The target is a metalloregulator of the ArsR/SmtB family of transcription factors, from Gammaproteobacteria. The site is a mostly helical surface that mixes charged and polar side chains with small nonpolar patches, and the binder is a nanobody (VHH). Every complex described here is a computed model, and every binding outcome is a prediction drawn from such models rather than a measurement.

Target sequence: MSSADLLNSLSHPTRLHIVQLLHTENGLCVNDVAARLEISQANASRHLCLLNQGGAVVFERQHNKKIYKAKPLVVELINTAEEAAKH

Starting nanobody: EVQLVESGGGVVQPGGSLRLSCAASGFTFSSYSMYWYRQAAGIERELIARISKDGKLFYVDSVKGRFTISRDNSENTMYLQMNSLRAEDTGLYYCAKDEDPRKPGSPLIWGQGTLVTVSS

This is the structural model for those sequences.
Amino acid sequence: MSSADLLNSLSHPTRLHIVQLLHTENGLCVNDVAARLEISQANASRHLCLLNQGGAVVFERQHNKKIYKAKPLVVELINTAEEAAKH
Amino acid sequence: EVQLVESGGGVVQPGGSLRLSCAASGFTFSSYSMYWYRQAAGIERELIARISKDGKLFYVDSVKGRFTISRDNSENTMYLQMNSLRAEDTGLYYCAKDEDPRKPGSPLIWGQGTLVTVSS
Repeated sequence: MSSADLLNSLSHPTRLHIVQLLHTENGLCVNDVAARLEISQANASRHLCLLNQGGAVVFERQHNKKIYKAKPLVVELINTAEEAAKH
Repeated sequence: EVQLVESGGGVVQPGGSLRLSCAASGFTFSSYSMYWYRQAAGIERELIARISKDGKLFYVDSVKGRFTISRDNSENTMYLQMNSLRAEDTGLYYCAKDEDPRKPGSPLIWGQGTLVTVSS
């Protein structure tokens, strides 16, 4: 997993929002993400897959559900990027 | 002060019905999406349904066709009509709202919960 792959996975406003939400809630399944962002379950699943492939989020199975969590260092990266983007 | 107070829980037999209410105060109710979650013993809270501020509905598959979420903005109250109840519906039912819907990743604010028990 390269740093470029990670940054590409974060290069979408919906995916940034997902990472922040996963951090706040300390993990969520696809249904929570879809409901909270008002997007389809399929769209939420696609974004979570892209984030996982880029190394921004991980998941573990609990009761046959995937519970996605943001990596703490990625959350710090996003926070820094948000500060850098302010004027 | 923001308050969310659930009511309407109780004991019912399988196949029965209950209607839950969530009375809200301390914020502009009509401006917020509202959520129902439930928690069975030994597992994490799970989402059941959401009604957005503009009335868009979301249900998880396990409750579609059996549960109906609704809201009455004039009464600052959200409802959950639960029909065809099953033993796996037993749990503590919570209403929730976004703390700040304008901030990405904002947490939820929770009520205290109302207990639903489905048993013969």

Numbering runs sequentially along each chain, not by an antibody scheme. All mutations are in the binder.

Trial 1 makes P107R in CDR3, where the proline rests against target T24. Predicted binding is improved, and this becomes the working design. The arginine still lies against T24, and neighboring binder L108 gains a backbone hydrogen bond to target E25. Removing the proline ring may free the loop to make that bond.

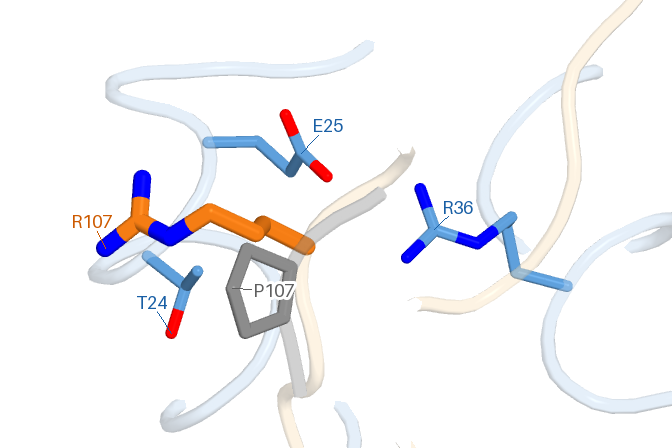
P107R near target T24, E25 and R36, with the old side chain gray, the new one orange and target residues blue. In every panel, a dashed line is a polar contact in that particular model; the text goes by what most predictions agree on, which may be fewer bonds.

Trial 2 tries G105P/R107P in CDR3. The glycine backbone hydrogen-bonds to target H17 and T24, and the arginine touches T24. Predicted binding is greatly reduced, and the model finds no reliable placement for the binder. Since this variant differs from the start only by G105P, that proline is the likely cause: it removes the backbone NH and restricts the loop's shape.

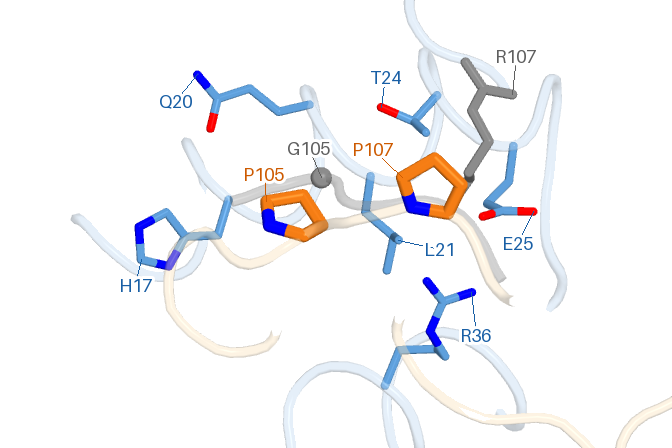
G105P/R107P with target H17, Q20, L21, T24, E25 and R36.

Trial 3 combines Y32N/G105T. The CDR1 tyrosine has no persistent target contact, while the glycine bonds to target H17 and T24. The pair improves predicted binding and is carried forward. Binder N32 also stays out of regular contact. T105 keeps the backbone bond to T24 and trades the one to H17 for packing against target H17, Q20 and L21. Better coverage of this helix is a plausible explanation, though the two mutations are not tested separately.

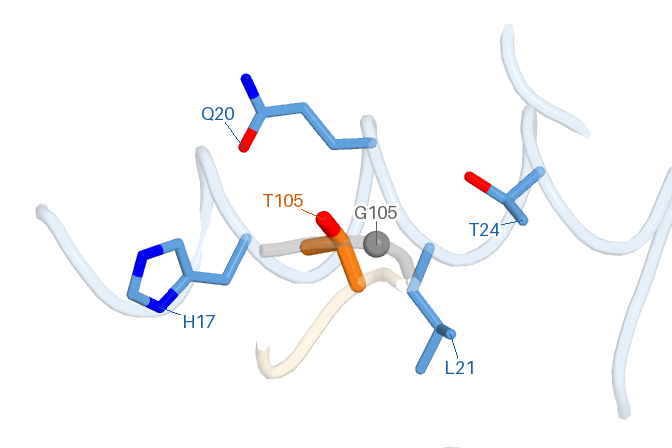
G105T beside target H17, Q20, L21 and T24.

In trial 4, S106I replaces a CDR3 serine that makes a backbone hydrogen bond to target R36. Predicted binding is sharply reduced. No dependable complex emerges, perhaps because a bulky, branched side chain cannot fit where the loop approaches R36.

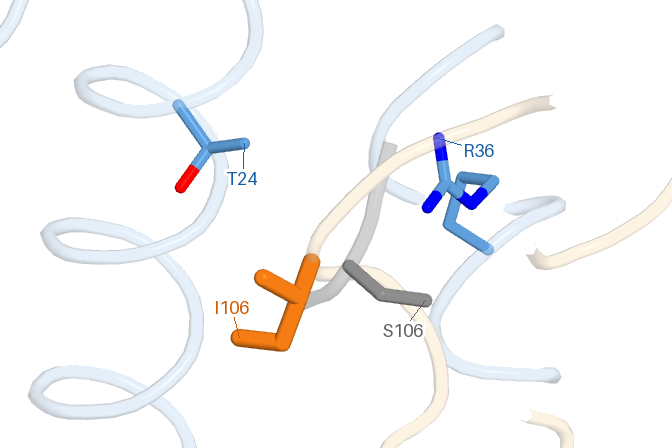
S106I with target T24 and R36.

Trial 5 turns to CDR2 with R50Y. The arginine lies against target A35 and hydrogen-bonds to its backbone. The result is a large reduction in predicted binding, with the binder's position left uncertain. A rigid tyrosine probably cannot reproduce the reach and geometry with which arginine donates that bond.

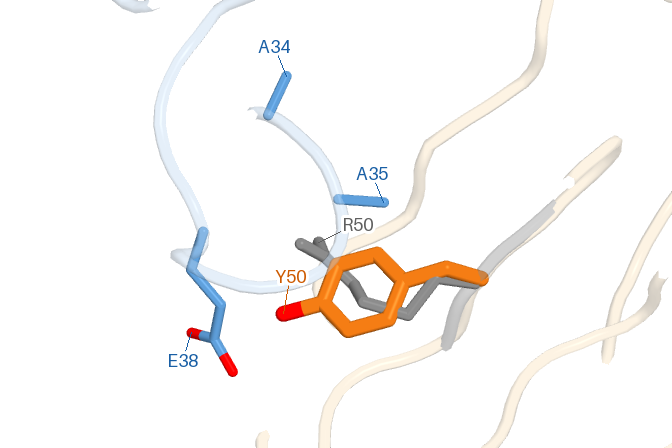
R50Y, superimposed on the earlier design's pose, with target A34, A35 and E38.

Trial 6 applies R107P alone, replacing the arginine that sits against target T24. Predicted binding is reduced, so the arginine stays. Proline still touches T24, but binder F58 loses its contact with target N31. A stiffer CDR3 may shift how the whole binder sits, and the preference agrees with trial 1.

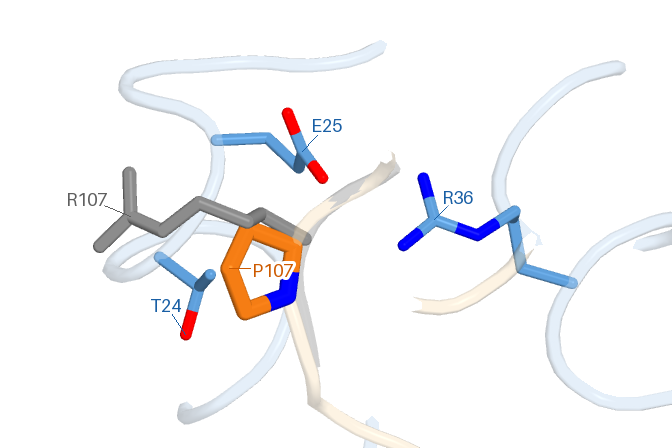
R107P near target T24, E25 and R36.

Trial 7, Y35S/F58L, changes two aromatic residues. Y35 in CDR1 leans on target R36, and F58 in CDR2 covers target N31, A34 and A35. Predicted binding is strongly reduced. Neither smaller residue holds a target contact. Binder R50 gains a salt bridge to target E38 but also comes close to the like charge of target R36. Lost ring packing likely matters, although the share of each mutation is unknown.

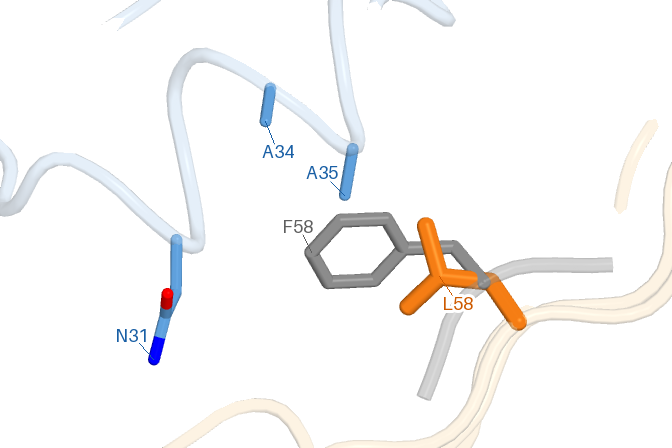
F58L with target N31, A34 and A35.

Trial 8 makes L108D in CDR3, where leucine rests on target R36 and forms a backbone hydrogen bond to target E25. This greatly reduces predicted binding and yields no trustworthy bound arrangement. Aspartate might seem a natural partner for arginine, but the position probably needs nonpolar contact with the R36 side chain, and nearby E25 may repel an acid.

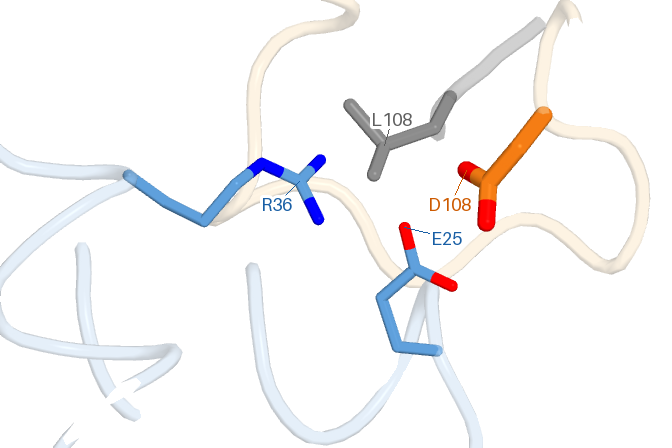
L108D, overlaid on the earlier design's pose, with target E25 and R36.

Trial 9 is F58S/L108W, altering the ring over target N31, A34 and A35 and the leucine that meets target E25 and R36. Predicted binding is again much reduced, and the binder cannot be placed with confidence. Serine may leave its patch uncovered, tryptophan may crowd R36, or both.

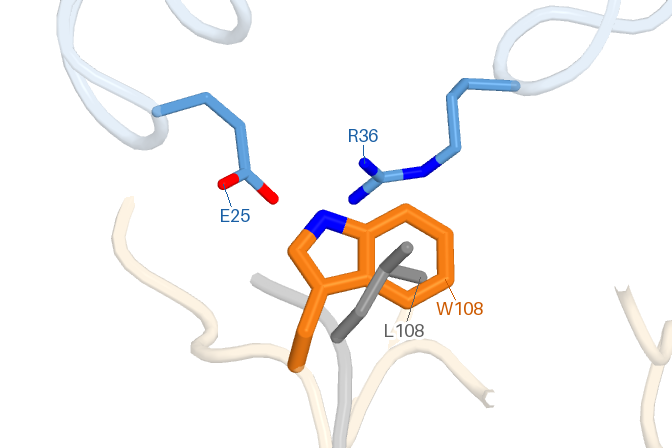
L108W, with the variant set on the earlier design's pose, beside target E25 and R36.

Trial 10 tests T105I. The threonine touches target H17, Q20 and L21, with a backbone hydrogen bond to target T24. A large reduction in predicted binding follows. Isoleucine touches the same residues but lacks the bond. Binder P104 also leaves H17, and a hydrogen bond that the working design makes from binder S33 to target E38 disappears. The larger, wholly nonpolar side chain may push the loop out of register.

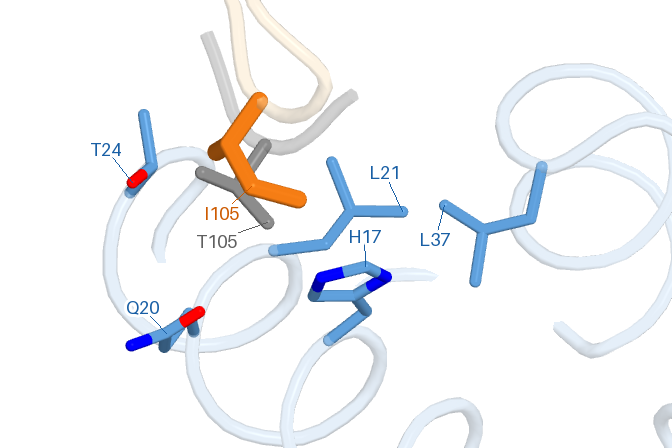
T105I among target H17, Q20, L21, T24 and L37.

Trial 11, R50Y/R107Y, replaces the arginine bonded to the target A35 backbone and the one against target T24. Predicted binding is severely reduced, with no settled binding mode. R50Y alone does as much in trial 5, so little can be learned about tyrosine at 107.

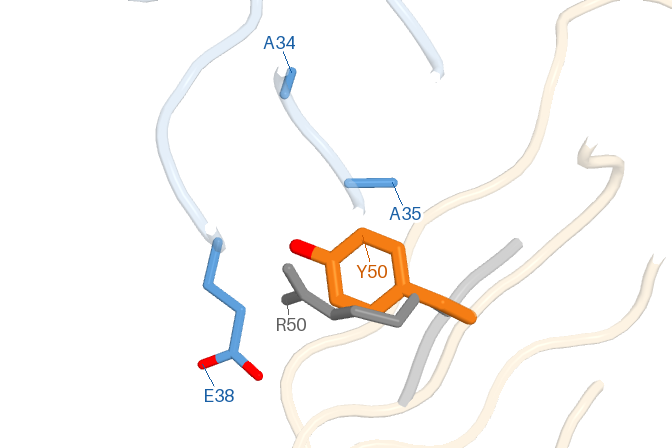
R50Y near target A34, A35 and E38.

Trial 12 introduces F58N/P104L. The phenylalanine covers target N31, A34 and A35, and the CDR3 proline touches target H17. Together the mutations greatly reduce predicted binding. L104 keeps the H17 contact, whereas N58 makes no lasting contact. Elsewhere, binder Y37 gains packing against target D32, and target E38 gains a salt bridge with binder R50 while losing its bond to binder S33. Loss of the ring would fit trials 7 and 9, but F58 is never changed alone.

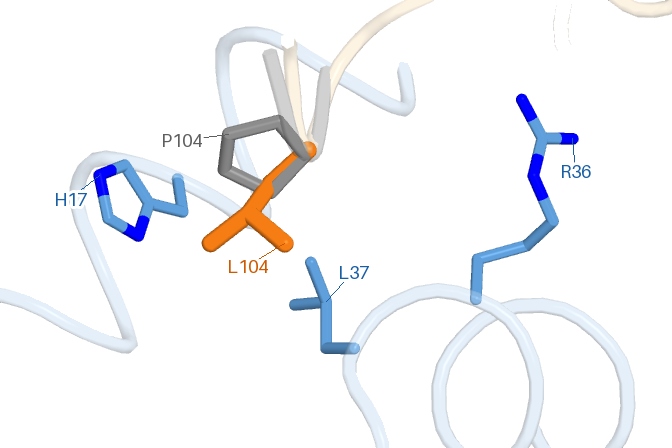
P104L with target H17, R36 and L37.

Trial 13 makes S33N in CDR1, where serine hydrogen-bonds to target E38. Predicted binding is improved, and the mutation joins the working design. Asparagine keeps the E38 bond, while binder R50 stops packing against target A35. The longer amide may reach the carboxylate more comfortably, but the contacts alone do not explain the gain.

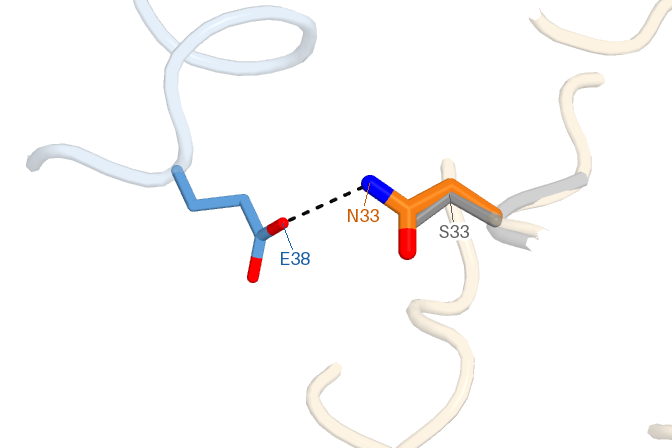
S33N beside target E38.

Trial 14 tries S106Q/L108W. The serine has a backbone hydrogen bond to target R36, and the leucine lies on R36 and bonds to target E25. Predicted binding is heavily reduced, and no convincing complex forms in the model. Both replacements are larger, which suggests crowding around R36 without showing which is responsible.

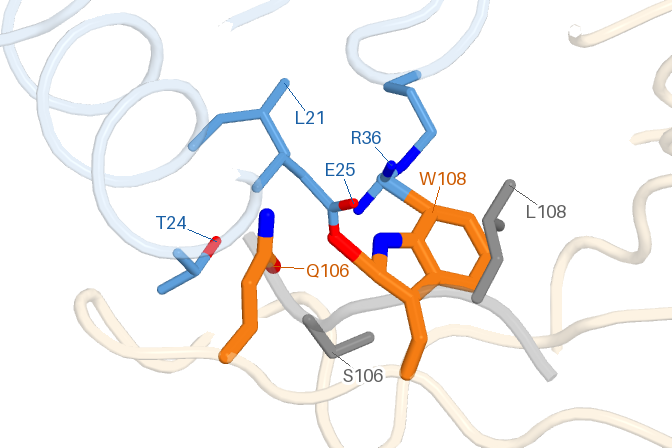
S106Q/L108W with target L21, T24, E25 and R36.

In trial 15, D98E lengthens the CDR3 acid that forms a salt bridge with target R36. Predicted binding is essentially unchanged, and the working design keeps aspartate. Glutamate preserves the bridge, while target A35 gains contact with binder Y35 and loses it with binder L47. The charge pair appears to tolerate either length.

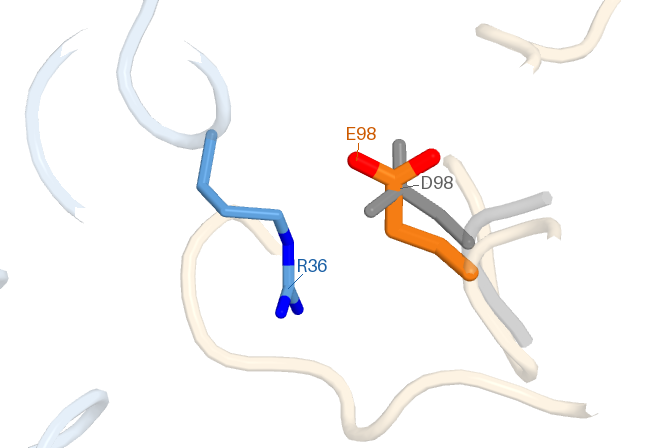
D98E next to target R36.

Trial 16 makes Y35Q, replacing the CDR1 ring that leans on target R36. Predicted binding is greatly reduced. Glutamine only grazes R36, and the contacts of binder N33 with target E38 and binder L47 with target N31 are lost. Binder R50 now packs against target A35 and, as in trial 7, pairs with E38 while nearing the positive R36. The broad tyrosine ring likely supports R36 and keeps the surrounding interface in order.

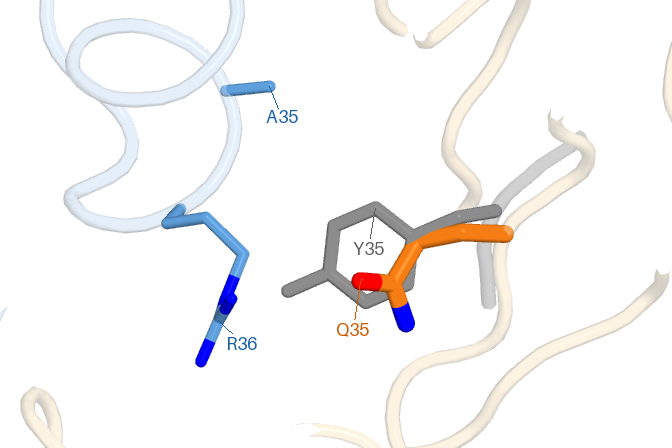
Y35Q with target A35 and R36.

The best design overall comes from trial 13 and carries Y32N/S33N/G105T/P107R. Its predicted binding is greatly improved over the start, and its interface is modeled with confidence.

Final nanobody: EVQLVESGGGVVQPGGSLRLSCAASGFTFSSNNMYWYRQAAGIERELIARISKDGKLFYVDSVKGRFTISRDNSENTMYLQMNSLRAEDTGLYYCAKDEDPRKPTSRLIWGQGTLVTVSS

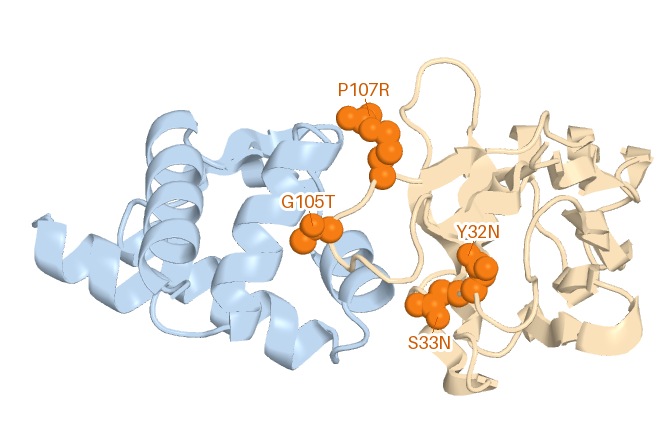
The whole final complex, with the target pale blue, the binder pale orange and the side chains that differ from the start as orange spheres.

The predictions favor a binder that surrounds target R36 with an aromatic ring at 35, an acid of either length at 98, a small serine at 106 and a leucine at 108. Along target H17 to E25, they favor threonine at binder 105, which combines packing with a backbone bond, and arginine over proline at 107. In the final model that arginine also hydrogen-bonds to the backbone of target T24.

Across target N31 to E38, the favored binder has asparagine at 33 for E38, arginine at 50 for the A35 backbone and probably phenylalanine at 58 over the alanine patch. Its framework residues Y37, L47 and V60 also contact this stretch but are untested. The predictions argue against proline or isoleucine at 105, added bulk at 106, an acid at 108, tyrosine at 50 and loss of the ring at 35. On the weaker evidence of paired mutations, they also discourage tryptophan at 108 and smaller side chains at 58.